Substitutions in an antibody Fv modelled against KaiB

The target is the circadian clock protein KaiB from an unclassified Mesorhizobium: MSHNNLSVLRATLRLYIAGDTPAARRALESRLKIQEFAGGIEIETVDILVHPEEAEKAGILATPTLSDESATPPRRLVGDISNIDQVLDYFGYYKKDGGHDHS

The starting Fv, with heavy (HC) and light (LC) chains each numbered sequentially: VH: EVQLVESGGGLMRPGGSLKLSCAASGFNISDYSMSWVRQTPEKRLEWVAYISSFTDKTYYADTEKGRFTISRDNAKNTLYLQLSSLKIEDTAMYYCVRLWDDYEPKIYWGQGTSVTVSS VL: DIKMTQSPSSMYASLGERVTFTCKASQDIENDLSWFQQRPGKSPKTLIYRADILDDGVPSRFSGSGSGQDYSLTISSLEYEDMGVYFCLQDYTIPLTFGGGTKLELK

The two are predicted to dock like this:
């Protein structure tokens, strides 16, 4: 039962949202694309209206926010995360389809 | 055609309770996030309460938390707002509002029902 | 919370005049902004949603523009029935917040 080996090779990010607004829906759609393009990235979603203590502990002041909480200091993108290439570049990931570093 | 018809408003004393209703037609309220918005005598619009179409979770403005309850009856296609511990500052026109769906983020307003709280 | 600052609070204008109202958000709201018209004694009526999409049946003299934090509603040629109060709303995040309104009066 060692299915976890591939997932251990990937970073875990957090996506903070506030309810089910249109902006939250766009962020959730972007999450799916980020996970698809970078393969094995896991993005945990936290609704701060349900879990306000998580937002307070993390110091989240705006939503949506995509965050790498394992970094010191945490690395975060606030607002629109729909530019998947920009998001992957910011967090240091590469597309899994062999498009490495066309730049 | 989308219609929202509020009822149940009236004249109340401070500390009283009142239940507002919003009868919806032309759509199923279970498919949309729904909200109550009030307009004060000074004509300011204030969001009051929200119920999610996806999770059925409820959210309240900080000033109304613990005093008001939003709910819906999908079989009757009706949204409710239970007002408790009424204050003079709760005096307003109360609107039922249909928010968005994924395909059409239009906001639809009801006709309003008046709540007056005075001693 | 996202603060919506609407200006002017009131405006006098003549028939046929081009008028513009503004609404500023305290952060980027990604065009999640609606404009409403409220005539005296009536409920608000949607004019524009998603910052620039005209609702069905709204006259083409109304238009919305803007992005990010700065949004505008324009009436290209004012007509008598355009008198009333105009509100903006952000629905980017909860709590939903409204601008303070712009009252439009005939000069």
């Amino acid at each position: 039962m060692s299915h976890n080996n591939l997932s251990v090779l990937r970073a875990t990010l957090r996506l903070y949202i506030a309810g089910d607004t249109p902006a939250a829906r766009r962020a959730l759609e972007s999450r799916l694309k980020i996970q698809e393009f970078a393969g094995g990235i896991e993005i945990e979603t936290v609704d701060i209206l349900v879990h306000p203590e998580e937002a307070e502990k993390a110091g989240i002041l705006a939503t949506p926010t995509l965050s790498d909480e394992s970094a010191t200091p945490p690395r975060r993108l606030v607002g629109d995360i729909s530019n998947i290439d920009q998001v992957l570049d910011y967090f240091g990931y590469y597309k899994k389809d062999g498009g490495h570093d066309h730049s | 055609e989308v219609q929202l018809v509020e009822s149940g408003g009236g004249l109340m004393r401070p500390g009283g309770s009142l239940k507002l209703s919003c009868a919806a037609s032309g759509f199923n309220i279970s498919d949309y996030s729904m909200s109550w918005v009030r307009q004060t005598p000074e004509k300011r619009l204030e969001w009051v309460a929200y119920i999610s179409s996806f999770t059925d979770k409820t959210y309240y403005a900080d000033t109304e938390k613990g005093r008001f309850t939003i709910s819906r009856d999908n079989a009757k296609n009706t949204l409710y707002l239970q007002l408790s511990s009424l204050k003079i500052e709760d005096t307003a026109m109360y609107y039922c509002v249909r928010l968005w769906d994924d395909y059409e983020p239009k906001i639809y307003w009801g006709q309003g029902t008046s709540v007056t709280v005075s001693s | 919370d996202i603060k919506m600052t609407q200006s002017p609070s009131s405006m006098y204008a003549s028939l046929g005049e081009r008028v513009t109202f503004t609404c500023k958000a305290s952060q980027d709201i990604e065009n999640d902004l609606s404009w409403f018209q409220q005539r005296p004694g009536k409920s608000p009526k949607t004019l524009i949603y998603r910052a620039d999409i005209l609702d069905d049946g709204v006259p083409s003299r109304f238009s919305g523009s803007g992005s990010g934090q700065d949004y505008s509603l324009t009436i290209s040629s004012l007509e008598y029935e355009d008198m009333g109060v105009y509100f903006c709303l952000q629905d980017y995040t909860i709590p939903l917040t409204f601008g303070g309104g712009t009252k439009l009066e005939l000069k």

Nothing here is measured in the lab; every structure and every effect on binding is a computed prediction.

Trial 1 changes HC aspartate 102 to glycine. This CDR-H3 residue only grazes target Arg25. The substitution is predicted to weaken binding greatly, and no reliable pose emerges. So light a contact hardly explains the loss, though glycine may loosen the loop while removing a charge that attracts the arginine.

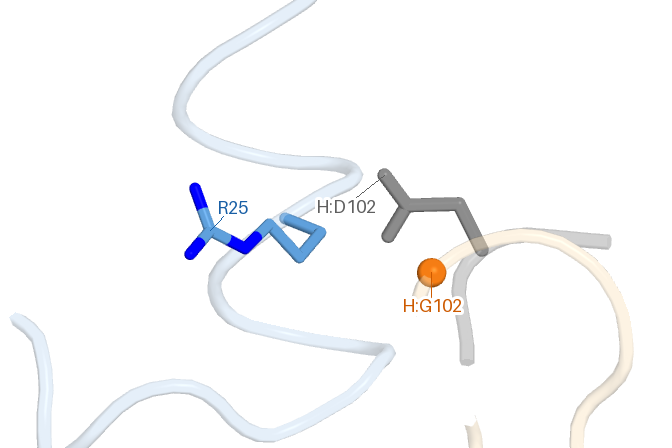
HC aspartate 102 to glycine, overlaid on the earlier pose near target Arg25, with the old side chain gray, the new residue orange and the target blue. Here and below, any dashes link polar atoms that lie close in one sampled model; the text counts only contacts that most of the models share.

Trial 2 changes LC threonine 93 to proline in CDR-L3, where the threonine hydrogen-bonds to target Thr63. This is computed to be strongly unfavorable, and the complex cannot be placed with confidence. Proline lacks the hydroxyl and restricts the backbone, so it may distort a loop whose neighboring residues also touch KaiB.

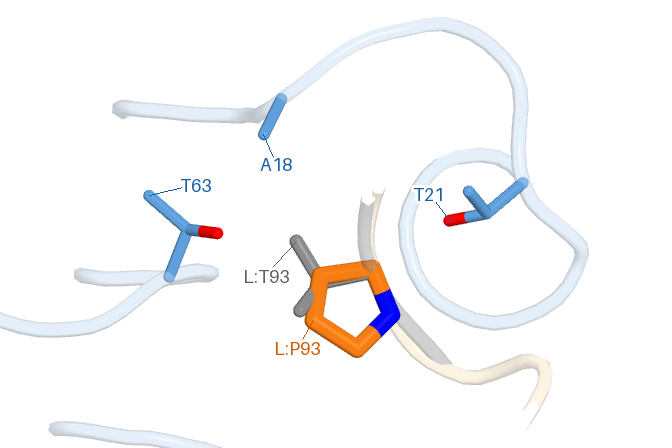
LC threonine 93 to proline, overlaid on the earlier pose with target Ala18, Thr21 and Thr63.

Trial 3 changes HC aspartate 102 to glutamine, again at the fringe of target Arg25. Binding is predicted to weaken, though less than with glycine, and the pose is uncertain. Both replacements remove the negative charge, which suggests that it matters even without close contact.

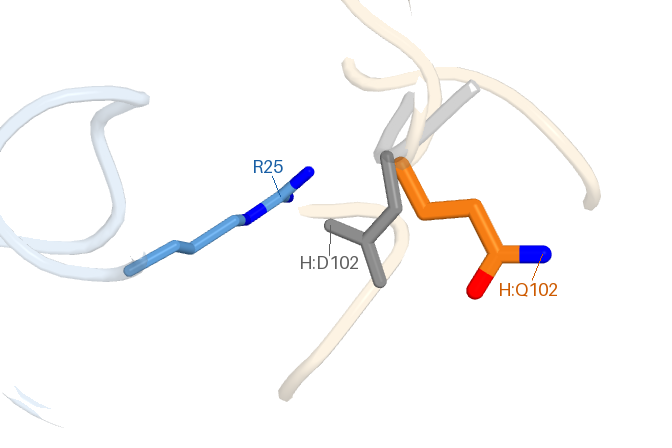
HC aspartate 102 to glutamine, with target Arg25.

Trial 4 changes LC aspartate 32 to asparagine. The aspartate, in CDR-L1, forms a salt bridge with Arg26 on a target helix. The substitution is predicted to impair binding severely and leaves no dependable pose. Asparagine is nearly the same size but neutral, so the lost charge is the likely cause.

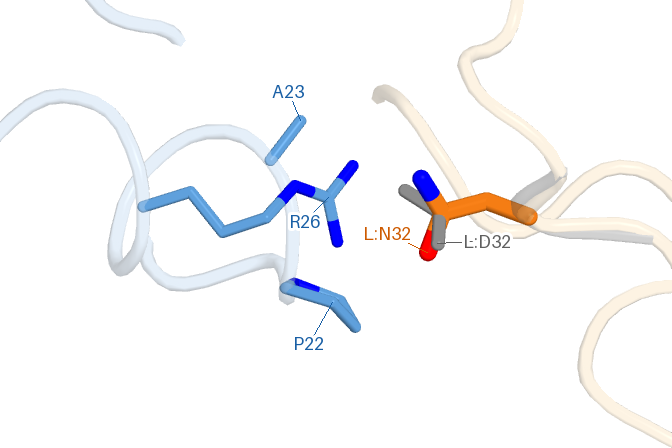
LC aspartate 32 to asparagine, overlaid on the earlier pose with target Pro22, Ala23 and Arg26.

Trial 5 changes LC aspartate 32 to arginine, replacing the same partner of target Arg26. The result is computed to be highly unfavorable, with no settled binding mode. A long positive side chain would probably repel Arg26, which already has LC Arg50 nearby.

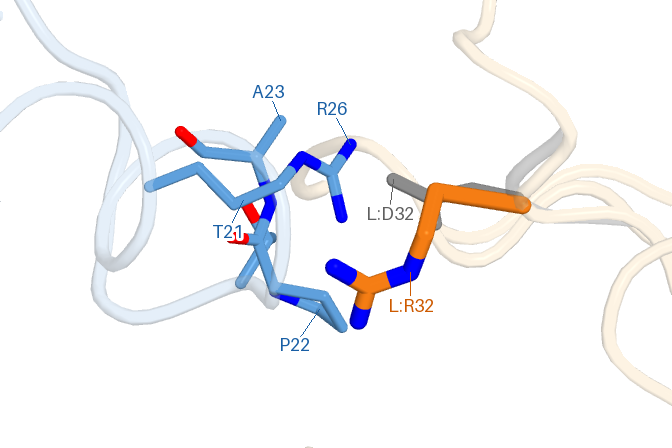
LC aspartate 32 to arginine, overlaid on the earlier pose with target Thr21, Pro22, Ala23 and Arg26.

Trial 6 changes HC tyrosine 50 to lysine. This CDR-H2 tyrosine hydrogen-bonds to Asp20 in a target loop. Binding is predicted to weaken sharply, and the placement of the Fv is unresolved. Lysine could in principle pair with aspartate, but a flexible charged chain probably cannot stand in for a rigid ring that positions a hydroxyl.

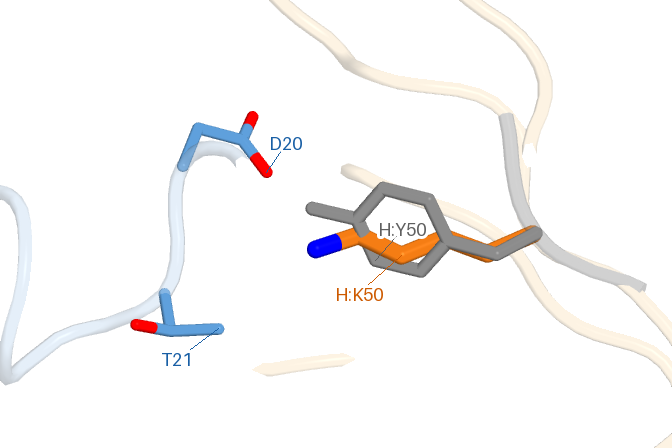
HC tyrosine 50 to lysine, overlaid on the earlier pose with target Asp20 and Thr21.

Trial 7 changes LC leucine 96 to phenylalanine, at a CDR-L3 position with no consistent target contact. The substitution is predicted to strengthen binding and joins the baseline. The ring rests against target Thr21, plausibly filling space that leucine leaves open. The gain comes despite the loss of hydrogen bonds from HC Trp100 to the target Asp20 backbone and from LC Thr93 to target Thr63.

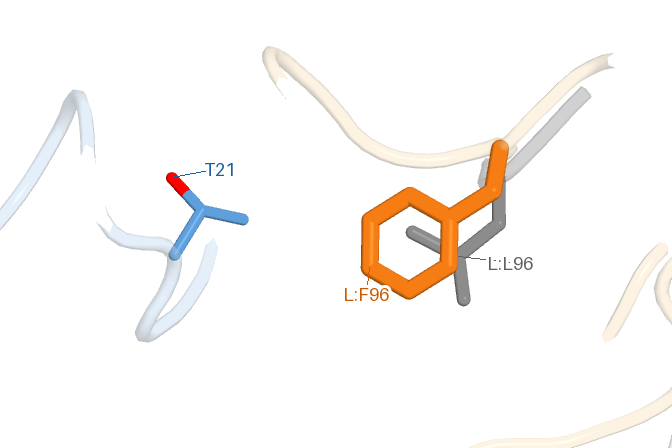
LC leucine 96 to phenylalanine, with target Thr21.

Trial 8 changes LC aspartate 32 to glutamate, lengthening the side chain that pairs with target Arg26. This is predicted to impair binding greatly, and no trustworthy pose results. Charge alone is evidently not enough: the extra methylene may misplace the carboxylate or crowd the site.

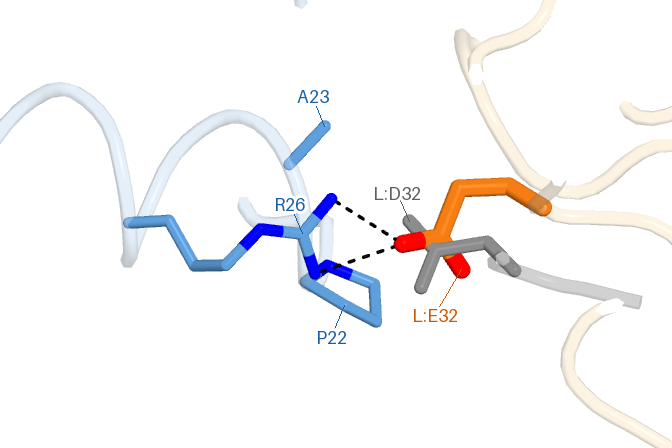
LC aspartate 32 to glutamate, with target Pro22, Ala23 and Arg26.

Trial 9 changes LC aspartate 91 to tyrosine. In CDR-L3, the aspartate only brushes target Thr21 and Pro22. The substitution is computed to be favorable and is carried forward alongside LC Phe96. Tyr91 now sits against Pro22, and HC Tyr59 gains a hydrogen bond to target Asp47. An aromatic face likely suits the nonpolar proline ring better than a carboxylate does.

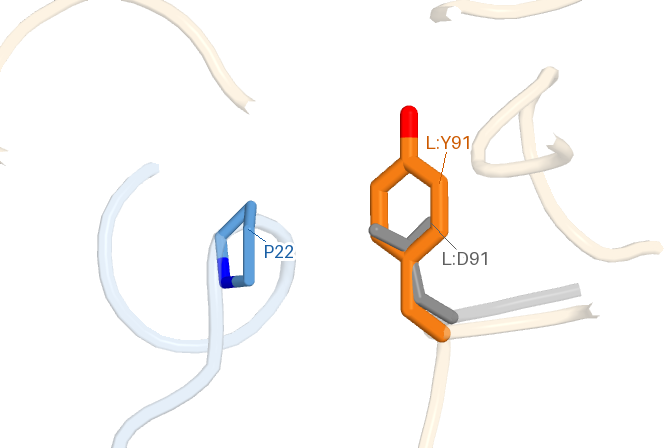
LC aspartate 91 to tyrosine, with target Pro22.

Trial 10 changes HC asparagine 28 to threonine in CDR-H1, where the asparagine has no regular contact with KaiB. Predicted binding is essentially unchanged, so the baseline stands. Threonine also stays clear of the target, which probably accounts for the indifference.

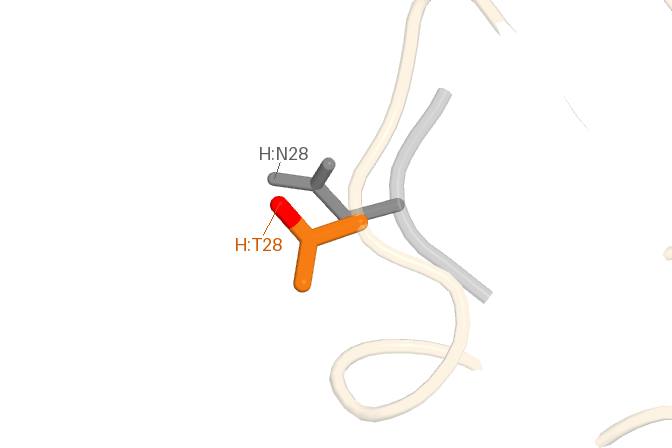
HC asparagine 28 to threonine, with no target residue close enough to draw.

Trial 11 changes HC aspartate 101 to alanine, at another CDR-H3 position that skims target Arg25. The effect is computed to be about neutral, and the substitution is not kept. Alanine is just as marginal a contact, while HC Tyr103 comes to lie against Arg25 and HC Tyr50 loses its packing with target Asp20. This carboxylate appears more dispensable than its neighbor at 102.

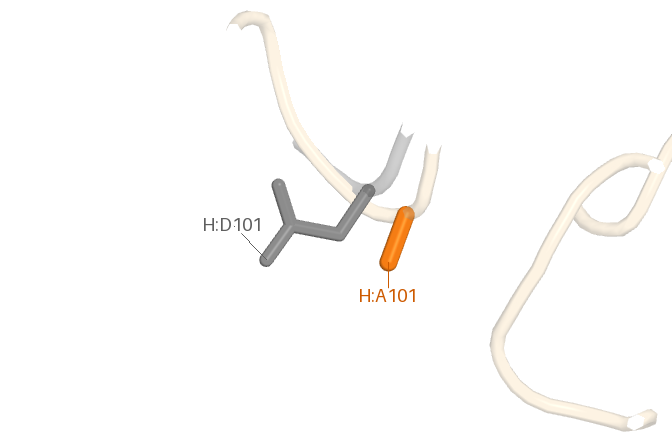
HC aspartate 101 to alanine, with no target residue near enough to show.

Trial 12 changes LC tyrosine 92 to serine. The CDR-L3 ring lies against target Ala23 and Pro64. The substitution is predicted to weaken binding and is dropped. Serine makes only glancing contact with target Thr21 and Ala23; LC Glu30 gains packing with target Gly79, but HC Tyr59 loses its bond to target Asp47. Serine is probably too small to cover this nonpolar patch.

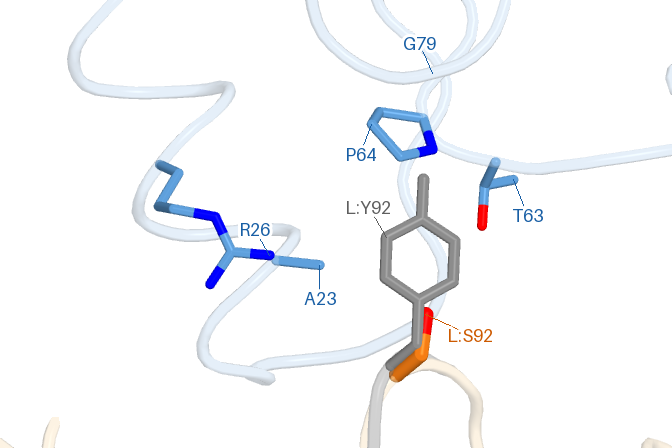
LC tyrosine 92 to serine, with target Ala23, Arg26, Thr63, Pro64 and Gly79.

Trial 13 changes HC lysine 57 to serine. In the baseline, this CDR-H2 lysine has only faint contact with target Asp20, Asp47 and Val50. Predicted to improve binding, the substitution enters the baseline. Ser57 and HC Tyr50 settle against target Leu49, and HC Ser33 and Tyr50 gain hydrogen bonds to target Asp20. HC Tyr50 and Ser52 give up packing with Asp20, as HC Tyr59 does with target Gly19. The shorter side chain may let the heavy chain seat more closely.

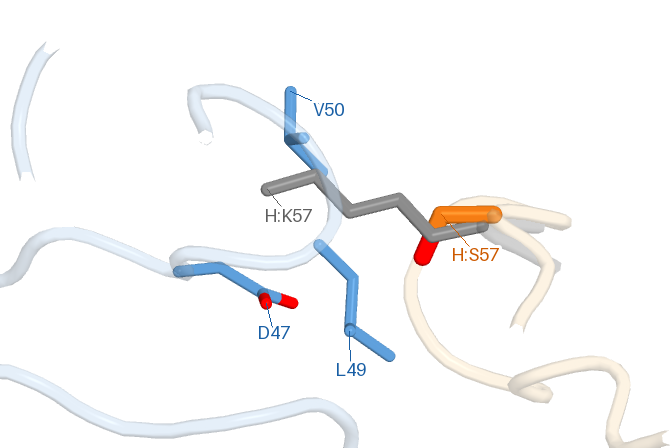
HC lysine 57 to serine, with the old binder overlaid on the new pose beside target Asp47, Leu49 and Val50.

Trial 14 changes HC proline 105 to aspartate in CDR-H3, where the proline rests on target Pro22. No appreciable change in binding is predicted, and the baseline keeps proline. Aspartate maintains the Pro22 contact, and HC Ser53 gains a backbone hydrogen bond to target Asp20. The contact here does not seem to depend on proline's ring.

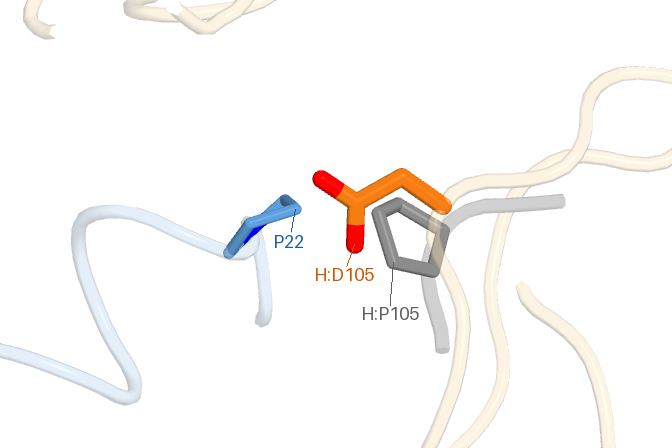
HC proline 105 to aspartate, with target Pro22.

Trial 15 changes LC aspartate 32 to tyrosine, once more at the salt bridge with target Arg26. The substitution is computed to be very unfavorable and is not kept. Tyrosine lies against target Pro22 and hydrogen-bonds to Arg26, but the pose shifts. HC Tyr50 and Ser57 leave target Leu49, and HC Ser53 loses its bond to target Asp20. New contacts, from HC Ser33 to target Arg25 and from HC Tyr50 and Ser52 to Asp20, apparently do not compensate. Together, the variants suggest that this site needs both aspartate's charge and its short reach.

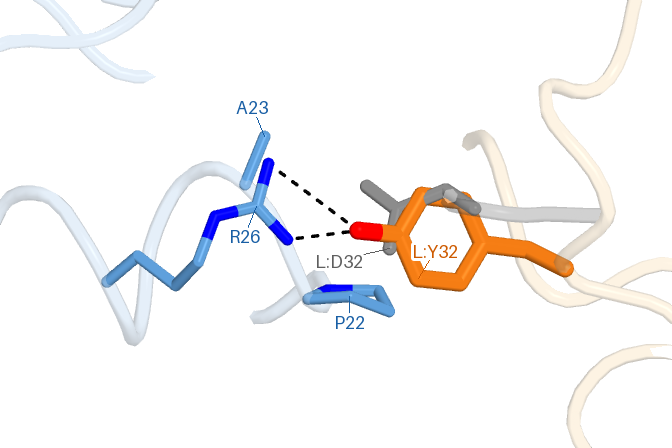
LC aspartate 32 to tyrosine, with target Pro22, Ala23 and Arg26.

The best design combines LC Phe96, LC Tyr91 and HC Ser57. It is predicted to bind far more strongly than the starting Fv, with moderate confidence in the modelled interface: VH: EVQLVESGGGLMRPGGSLKLSCAASGFNISDYSMSWVRQTPEKRLEWVAYISSFTDSTYYADTEKGRFTISRDNAKNTLYLQLSSLKIEDTAMYYCVRLWDDYEPKIYWGQGTSVTVSS VL: DIKMTQSPSSMYASLGERVTFTCKASQDIENDLSWFQQRPGKSPKTLIYRADILDDGVPSRFSGSGSGQDYSLTISSLEYEDMGVYFCLQYYTIPFTFGGGTKLELK

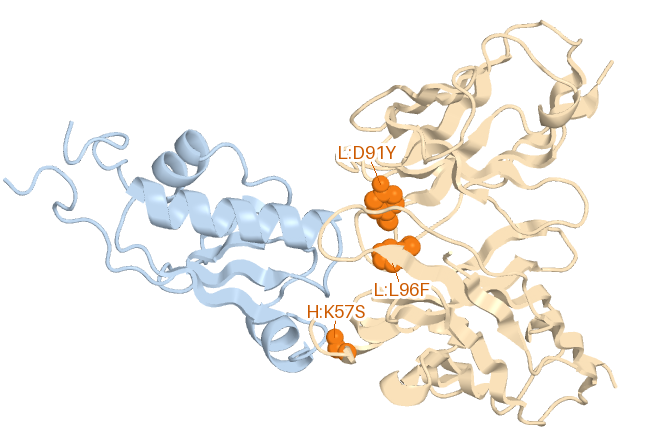
The final complex, with KaiB pale blue, the Fv pale orange and side chains that differ from the start as orange spheres.

Against KaiB, the predictions favor short acidic side chains facing the helix arginines. Target Arg26 calls for aspartate at LC 32, with LC Glu30 also pairing with it. Target Arg25 favors aspartate at HC 102, which forms a salt bridge in the final model.

They also favor aromatic rings at LC 96, 91 and 92, covering target Thr21, Pro22 and Ala23, respectively. Target Asp20 is held by neutral hydrogen-bond donors: HC Tyr50 together with HC Ser33, Ser53 and Trp100, the last three untested by substitution. Beside target Leu49, a small serine at HC 57 is preferred to lysine.

HC 28, 101 and 105 tolerate the substitutions tried, without gain. The changes to avoid are neutralizing, reversing or lengthening LC Asp32, removing the charge at HC 102, shrinking LC Tyr92, and placing lysine at HC 50 or proline at LC 93.